# Side-chain changes in a minibinder against a phospholipase D family protein

The target was a phospholipase D family protein from Alphaproteobacteria, possibly just one domain of it. The site comprised two helical stretches, the loop between them, and a neighbouring strand and loop.

Target sequence: MIDISTGRDVERLLERAIARPDRLTDVALCAPFIDEPMMERIARLAVATRRAACGFRIVTSSAAAVALLARLPEPTAFWRKVVVANDRVHAKVYVVTPRGRGLARAIVTSANLTRRGVAGNFELGVSATSATPQGCHVVRAAREFIGRVAA

Starting minibinder, 90 residues: SEDDDFFDGLLDIIADADPDDSDFDEDDPKVKKQLKKFLKYTKRKGYKKFKKELAKRVAKRASKLKIGKKSFNQSAVNLLNFLGDYYVRN

This is the structural model for those sequences.
Amino acid sequence: MIDISTGRDVERLLERAIARPDRLTDVALCAPFIDEPMMERIARLAVATRRAACGFRIVTSSAAAVALLARLPEPTAFWRKVVVANDRVHAKVYVVTPRGRGLARAIVTSANLTRRGVAGNFELGVSATSATPQGCHVVRAAREFIGRVAA
Amino acid sequence: SEDDDFFDGLLDIIADADPDDSDFDEDDPKVKKQLKKFLKYTKRKGYKKFKKELAKRVAKRASKLKIGKKSFNQSAVNLLNFLGDYYVRN
């Protein structure tokens, strides 16, 4: 399935991941900008996924990485591996992978991880799920992109 | 104050660091001096408070830079990661 996406779809993706990380095996996020309110939410997501044995990775600007690392609890060695600074990234890509038979989802969008990105601004993007071959292709490509910029 | 001198020393280490080199030499006298102060600070104030205060001061100094903000912030990530590993060992 491939559909047009707004910033609200990003917020829903994050809310669902925080609420039920046990239904997910992986969360991969990529965005250059994270504001203060979203920083707290991303930190909660990171902790929730760790508790649920769900993979977590975020690629962001060095400025955002400093702020996020400061909010995360011990152990710091763990967060060092999953909070990746890359100042050459400008893409906004969010991927969740289900445990078992659920649908994977990728959102490729103009929306950053900011209050304005998820709620305030007019944002546009594409949402894809693994429900169709075309959606699977987009999800795989988005996941591979995040893996490449995290290296 | 003594805390201000400590954080200024860390910010100077960040400013002088190579952003492409994530390693810091524990035997470098400049680094070693700050590591001793780091352990004292974290015993007194806690590691969570240290990270919050360092992040605040990094952001403030970076905002005043006309050039090199990205390099400075990358070196701050590298130092935070190094100090996190050091803290666990000690």

All structures and outcomes here came from a structural model, so they are plausible predictions that remain untested. The binder met the site with its third and fourth helices. Each variant was built on the best design so far, called the reference, and compared with it.

## Helix 4 at the target's Ser62 and Ala63

The N73Q variant's predicted grip was far looser than that of the starting design. The binder's Asn73 had rested against the target's Ser62 and Ala63, but with glutamine the model could not place the binder reliably. Glutamine keeps the amide and adds a methylene, so the extra reach may have fitted poorly against these small residues.

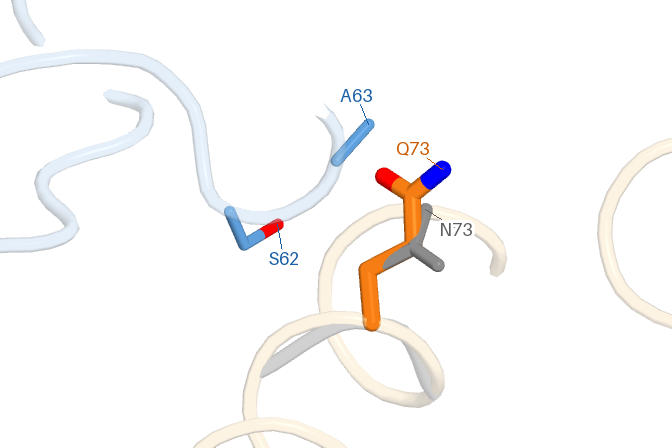
N73Q overlaid on the earlier pose beside Ser62 and Ala63, with the old side chain gray, the new one orange and target residues blue. These views use one predicted model apiece and draw its polar contacts as dashes; the text counts only contacts that most of the models share.

In silico, N73A with A76R lowered affinity sharply. No dependable pose emerged. Alanine may have given up the packing at position 73, while arginine put a long, charged side chain where the binder's Ala76 had only grazed the target's Val66. Either change could have been responsible.

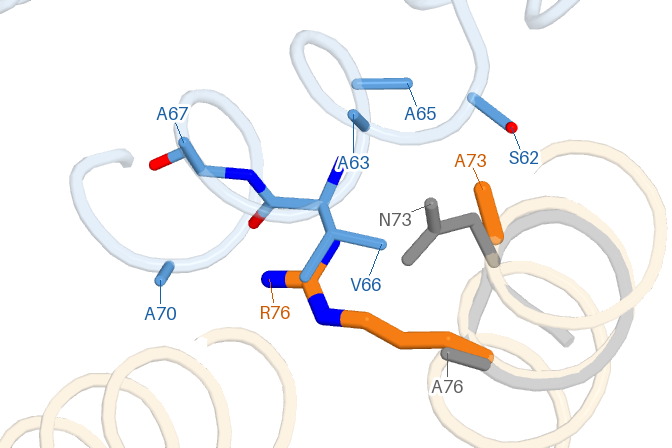
N73A and A76R overlaid on the earlier pose, near target residues including Ser62, Ala63 and Val66.

Given N73S, the variant was expected to fall far short of the reference in binding. Its placement was also uncertain. Serine is polar like asparagine but shorter, which suggested that polarity alone was not enough against the target's Ser62 and Ala63, and that size mattered.

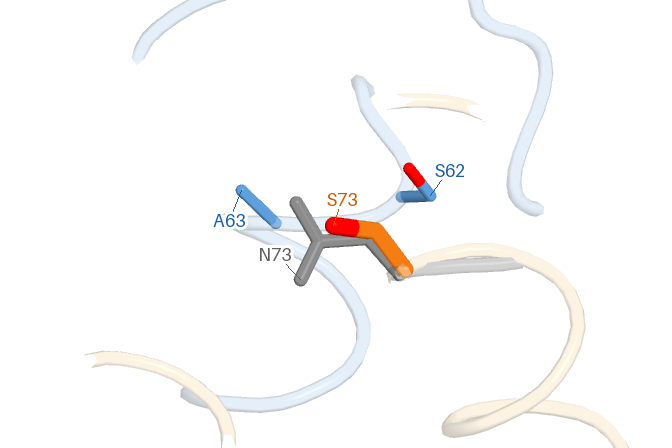
N73S overlaid on the earlier pose next to the target's Ser62 and Ala63.

## Helix 3 along the target's Val66 to Leu72

There was reason to expect that K51L made binding much weaker. The binder's Lys51 had hydrogen-bonded to the backbone of the target's Leu69 and Leu72 while lying against Ala70. Lysine suits the end of a helix, where backbone carbonyls are left exposed. Leucine's side chain cannot donate those bonds, which may explain why no convincing complex remained.

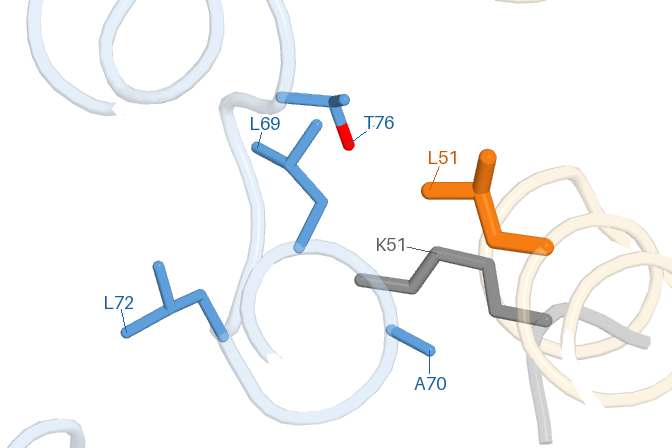
K51L with the target's Leu69, Ala70, Leu72 and Thr76.

The A55Y variant's modelled grip was much looser than before. The binder's Ala55 had just brushed the target's Val66 and Ala70, and tyrosine left the pose unresolved. That light contact may have marked a gap too narrow for an aromatic ring.

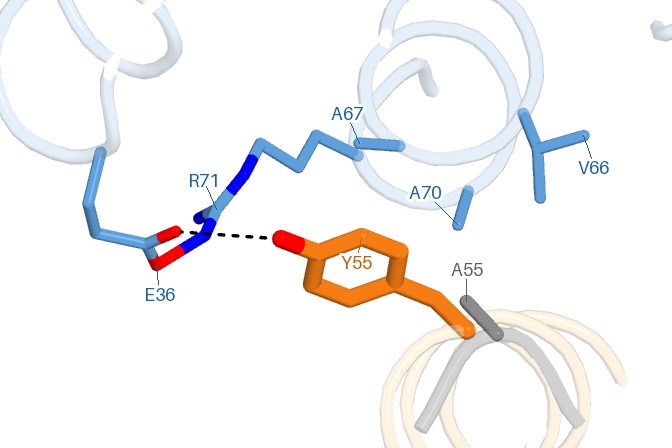
A55Y near target residues including Val66, Ala67, Ala70 and Arg71.

## Helix 4 at the target's Arg80

In silico, D85E raised affinity substantially. The binder's Asp85 had formed a salt bridge with the target's Arg80, and glutamate kept it while also packing against that arginine. The extra methylene probably supplied useful nonpolar contact, and glutamate is also more comfortable in a helix than aspartate. This variant became the reference.

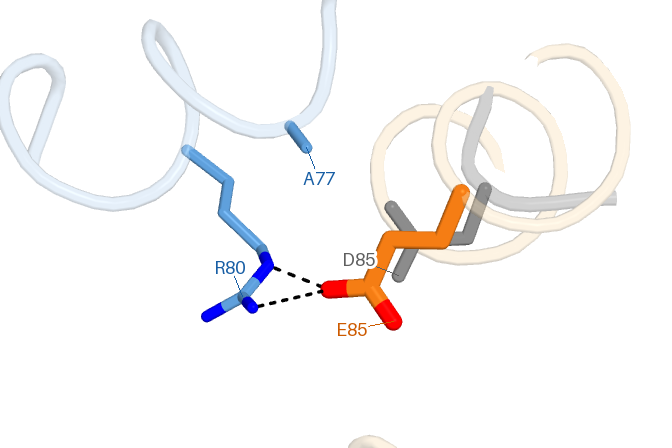
D85E beside the target's Ala77 and Arg80.

## Contacts spread across helices 3 and 4

Given K51S and N73L together, the variant was expected to bind far more weakly than the new reference. The model found no trustworthy arrangement. Serine was probably too short to reach the target backbone as Lys51 had, but its effect could not be separated from that of leucine facing the target's Ser62 and Ala63.

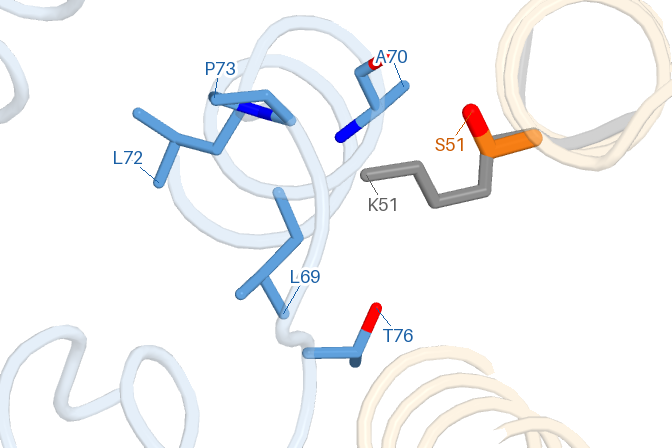
K51S overlaid on the earlier pose, near target residues including Leu69, Ala70 and Leu72.

There was reason to expect much weaker binding from A55N with Y87F. Asparagine added polar bulk opposite the target's Val66 and Ala70, and phenylalanine removed the hydroxyl from the binder's Tyr87, which had leaned on the target's Glu74. With the pose uncertain, neither change could be singled out.

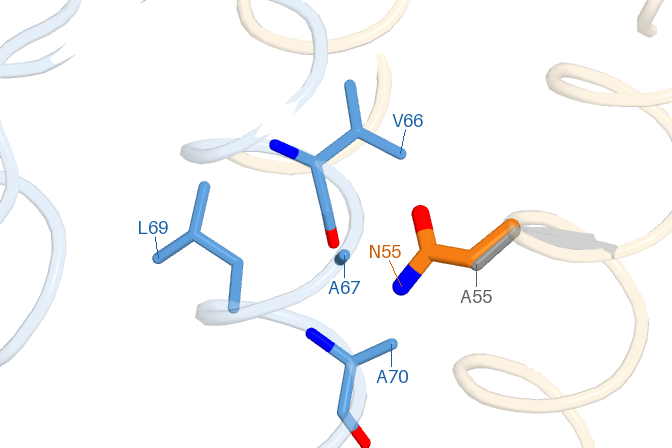
A55N overlaid on the earlier pose by the target's Val66, Ala67, Leu69 and Ala70.

With K51L, now on the Glu85 reference, the predicted grip was far looser. Once again the binder had no reliable placement. Glu85 evidently could not make up for losing the lysine and its bonds to the backbone of the target's Leu69 and Leu72.

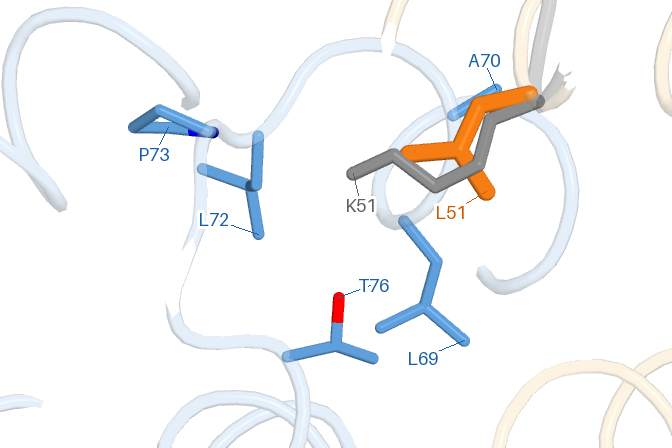
K51L overlaid on the earlier pose, with target residues including Leu69, Ala70 and Leu72.

In silico, K70E lowered affinity. The binder's Lys70 had packed against the target's Asp87. Glutamate still touched it, but now two negative charges sat close together, and their repulsion was the likely cost.

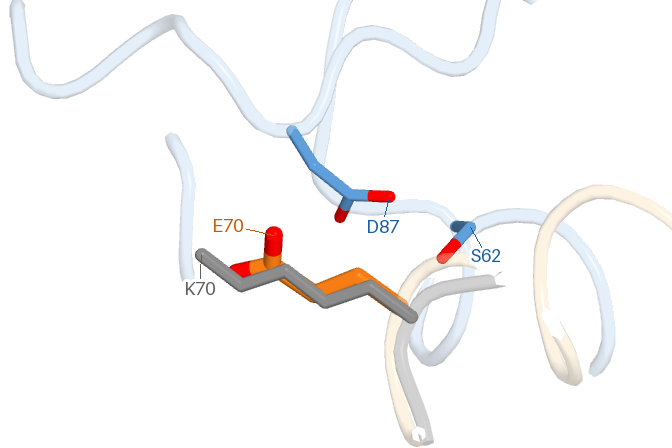
K70E with the target's Ser62 and Asp87.

Given K48L and N73L, the variant was expected to surpass the reference in binding. The binder's Lys48 had made no lasting contact, whereas Leu48 lightly touched the target's Ala70 and Leu72. Leu73 sat against Ser62 and Ala63 as asparagine had, and the binder's Tyr47 shifted its packing from the target's Thr76 to Pro75.

Leucine resembles asparagine in size and branching, unlike glutamine, alanine or serine, so shape may have counted for more than the amide at position 73. Neither leucine was tested alone, so the gain belonged to the pair, and both were carried forward.

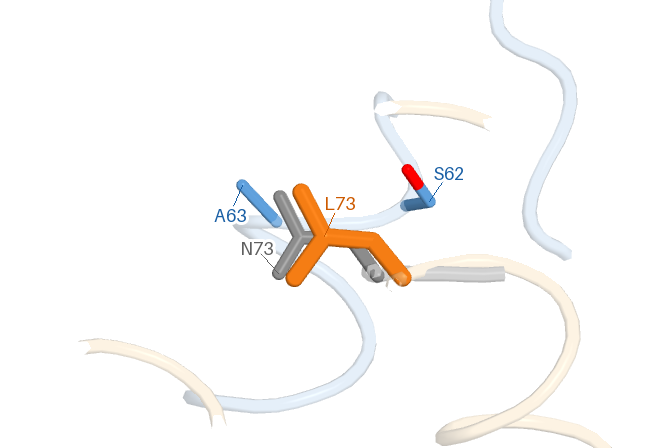
N73L against the target's Ser62 and Ala63.

There was reason to expect that K51L with V77F weakened binding greatly. No credible pose was found. Phenylalanine may have been too large where the binder's Val77 had met the target's Ala85, but K51L had already been very costly alone, so this said little about position 77.

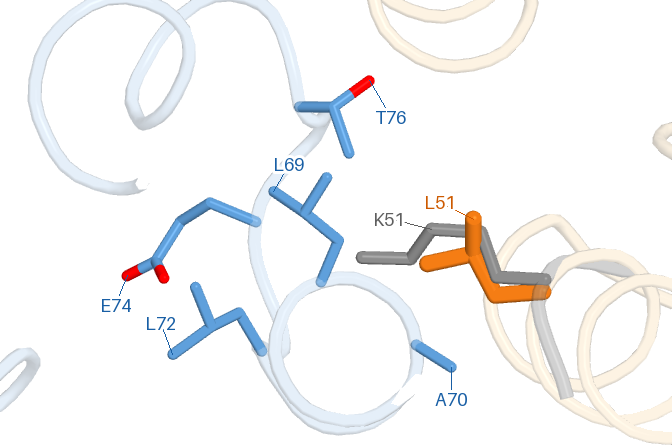
K51L overlaid on the earlier pose, among the target's Leu69, Ala70, Leu72, Glu74 and Thr76.

## The patch around the target's Val66 and Leu69

The L80W variant's computed grip was far looser than that of the reference. The binder's Leu80 had nestled against the target's Val66 and Leu69, a good aliphatic match. Tryptophan is hydrophobic too, but it left the binder without a clear placement, perhaps because its rigid double ring overfilled the space.

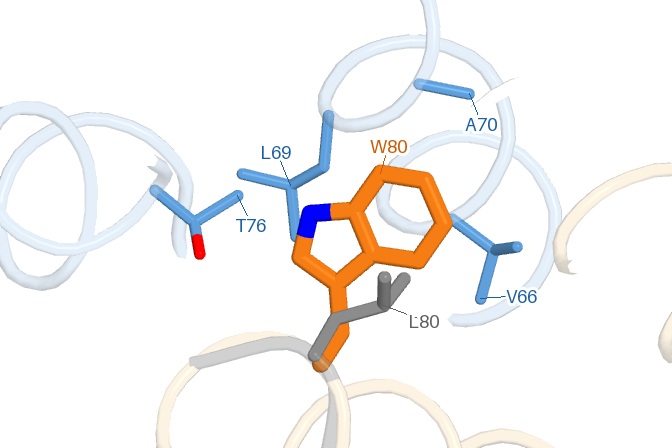
L80W overlaid on the earlier pose beside the target's Val66, Leu69, Ala70 and Thr76.

In silico, A55P cut affinity severely. Alanine's light contact with the target's Val66 and Ala70 gave way to an uncertain pose. Proline lacks the backbone NH that a helix needs and may have distorted helix 3. Together with the tyrosine and asparagine variants, this suggested a preference for a small, helix-friendly residue.

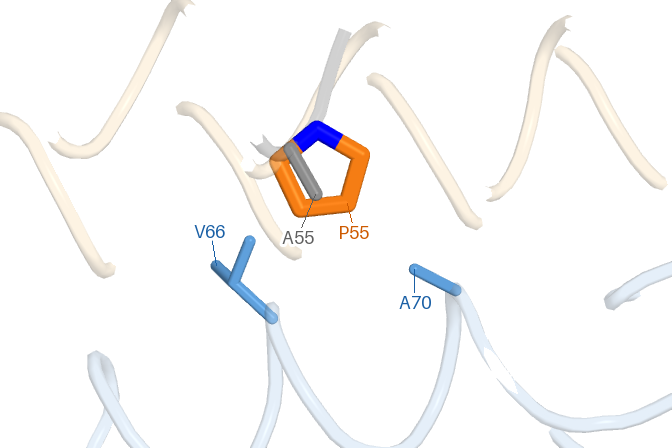
A55P overlaid on the earlier pose opposite the target's Val66 and Ala70.

Given N81F, the variant was expected to bind far more strongly than the reference. The binder's Asn81 had packed only against the target's Arg80, whereas phenylalanine reached Leu69, Thr76, Trp79 and Arg80. The ring appeared to fill a largely nonpolar hollow that asparagine had left unused. Although the binder's Glu85 stopped packing against Arg80, their salt bridge remained, and this variant became the reference.

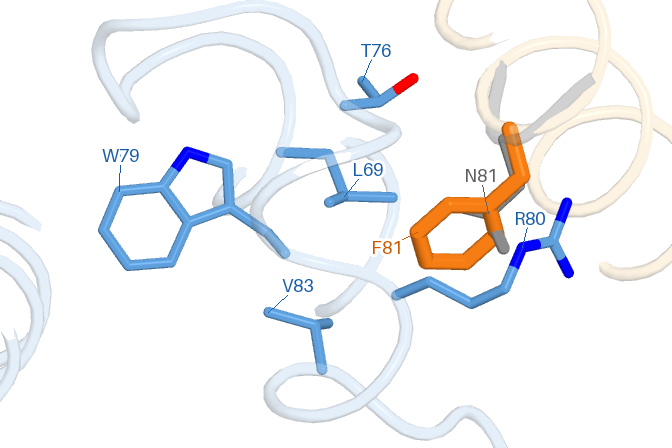
N81F among the target's Leu69, Thr76, Trp79, Arg80 and Val83.

## The target's Ala77 and Arg80, and binder helix 2

There was reason to expect that E85P made binding weaker. Proline kept Glu85's contact with the target's Ala77 but lost the salt bridge to Arg80. The binder's Lys51 gained packing on the target's Leu69, but Tyr47 and Leu80 each lost a hydrogen bond with the target's Thr76, and Phe81 no longer packed on it. Such scattered losses suggested that proline had disturbed the seating of helix 4.

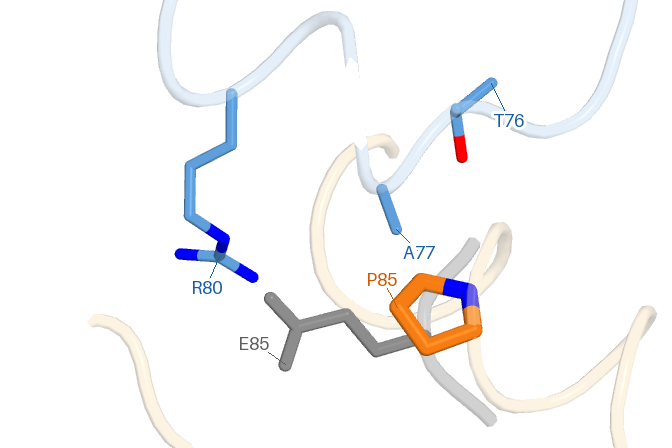
E85P with the target's Thr76, Ala77 and Arg80.

The E85I variant's predicted grip was about the same as before. Isoleucine also kept the contact with the target's Ala77 and gave up the salt bridge, but without the losses around Thr76. With Phe81 present, the charge therefore seemed dispensable, and packing on an intact helix may have mattered more. The reference kept Glu85.

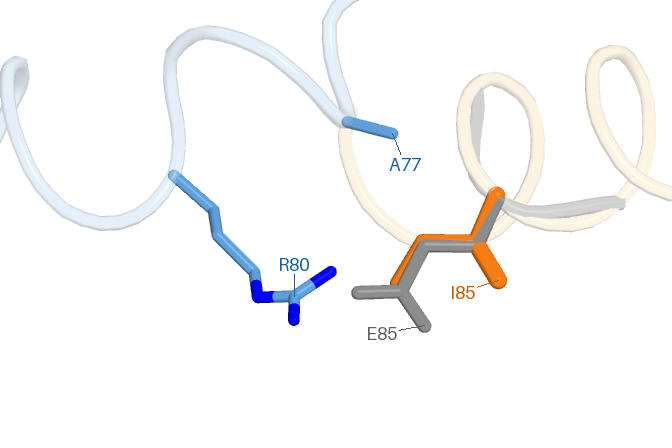
E85I beside the target's Ala77 and Arg80.

In silico, V31I left affinity essentially unchanged. This binder position lay in helix 2, and neither valine nor isoleucine made steady contact with the target. The extra carbon presumably had nothing to add to the interface, and Val31 stayed.

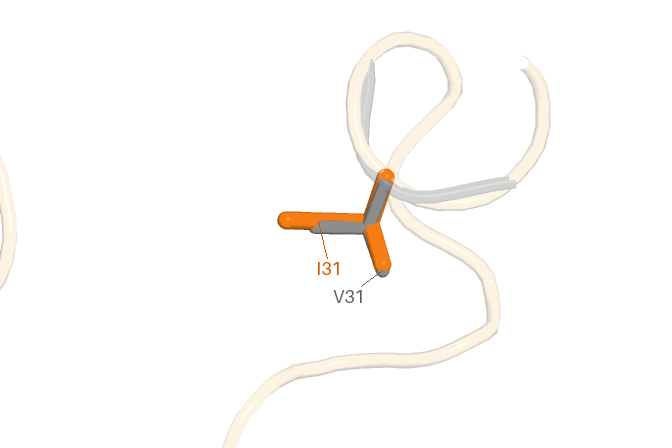
V31I, with no target residue close enough to be drawn.

## What the predictions favored at this site

The best design carried K48L, N73L, N81F and D85E. It had a confidently modelled interface and was predicted to bind far better than the starting design.

Final sequence: SEDDDFFDGLLDIIADADPDDSDFDEDDPKVKKQLKKFLKYTKRKGYLKFKKELAKRVAKRASKLKIGKKSFLQSAVNLLFFLGEYYVRN

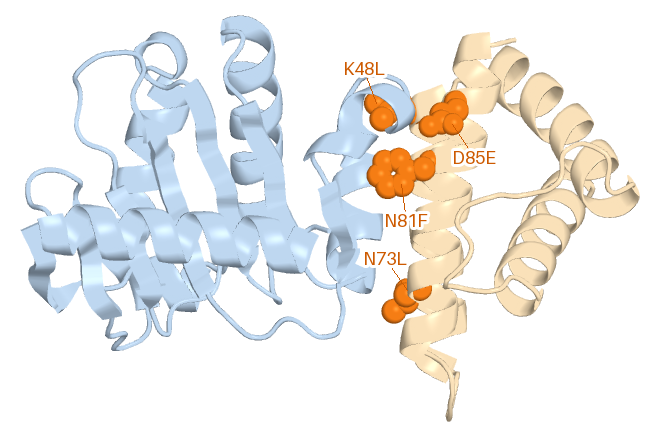
The whole final complex, with the target pale blue, the binder pale orange and side chains that differ from the start as orange spheres.

The predictions favored a nonpolar centre on binder helix 4, with Phe81 against the target's Leu69, Thr76, Trp79 and Arg80, and Leu80 against Val66 and Leu69. Binder position 73 seemed to need roughly the shape of asparagine or leucine, with leucine's benefit seen only alongside Leu48. At position 85, glutamate was much preferred to aspartate, and isoleucine served about as well as glutamate once Phe81 was present.

The favored polar anchor was the binder's Lys51, which ended up bonded to the backbone of the target's Leu69, Leu72 and Glu74. Lysine also suited binder position 70, opposite the target's Asp87. The binder's Tyr47 and Gly84 hydrogen-bonded with the target's Thr76, Val77 met Ser62 and Ala85, and Tyr87 and Val88 lay against Pro75, though none of these was changed alone.

The predictions argued against removing Lys51, putting a negative charge beside the target's Asp87, adding bulk at binder positions 55 or 80, and placing proline in either contacting helix. A large ring helped only at position 81, where the target appeared to have room for it.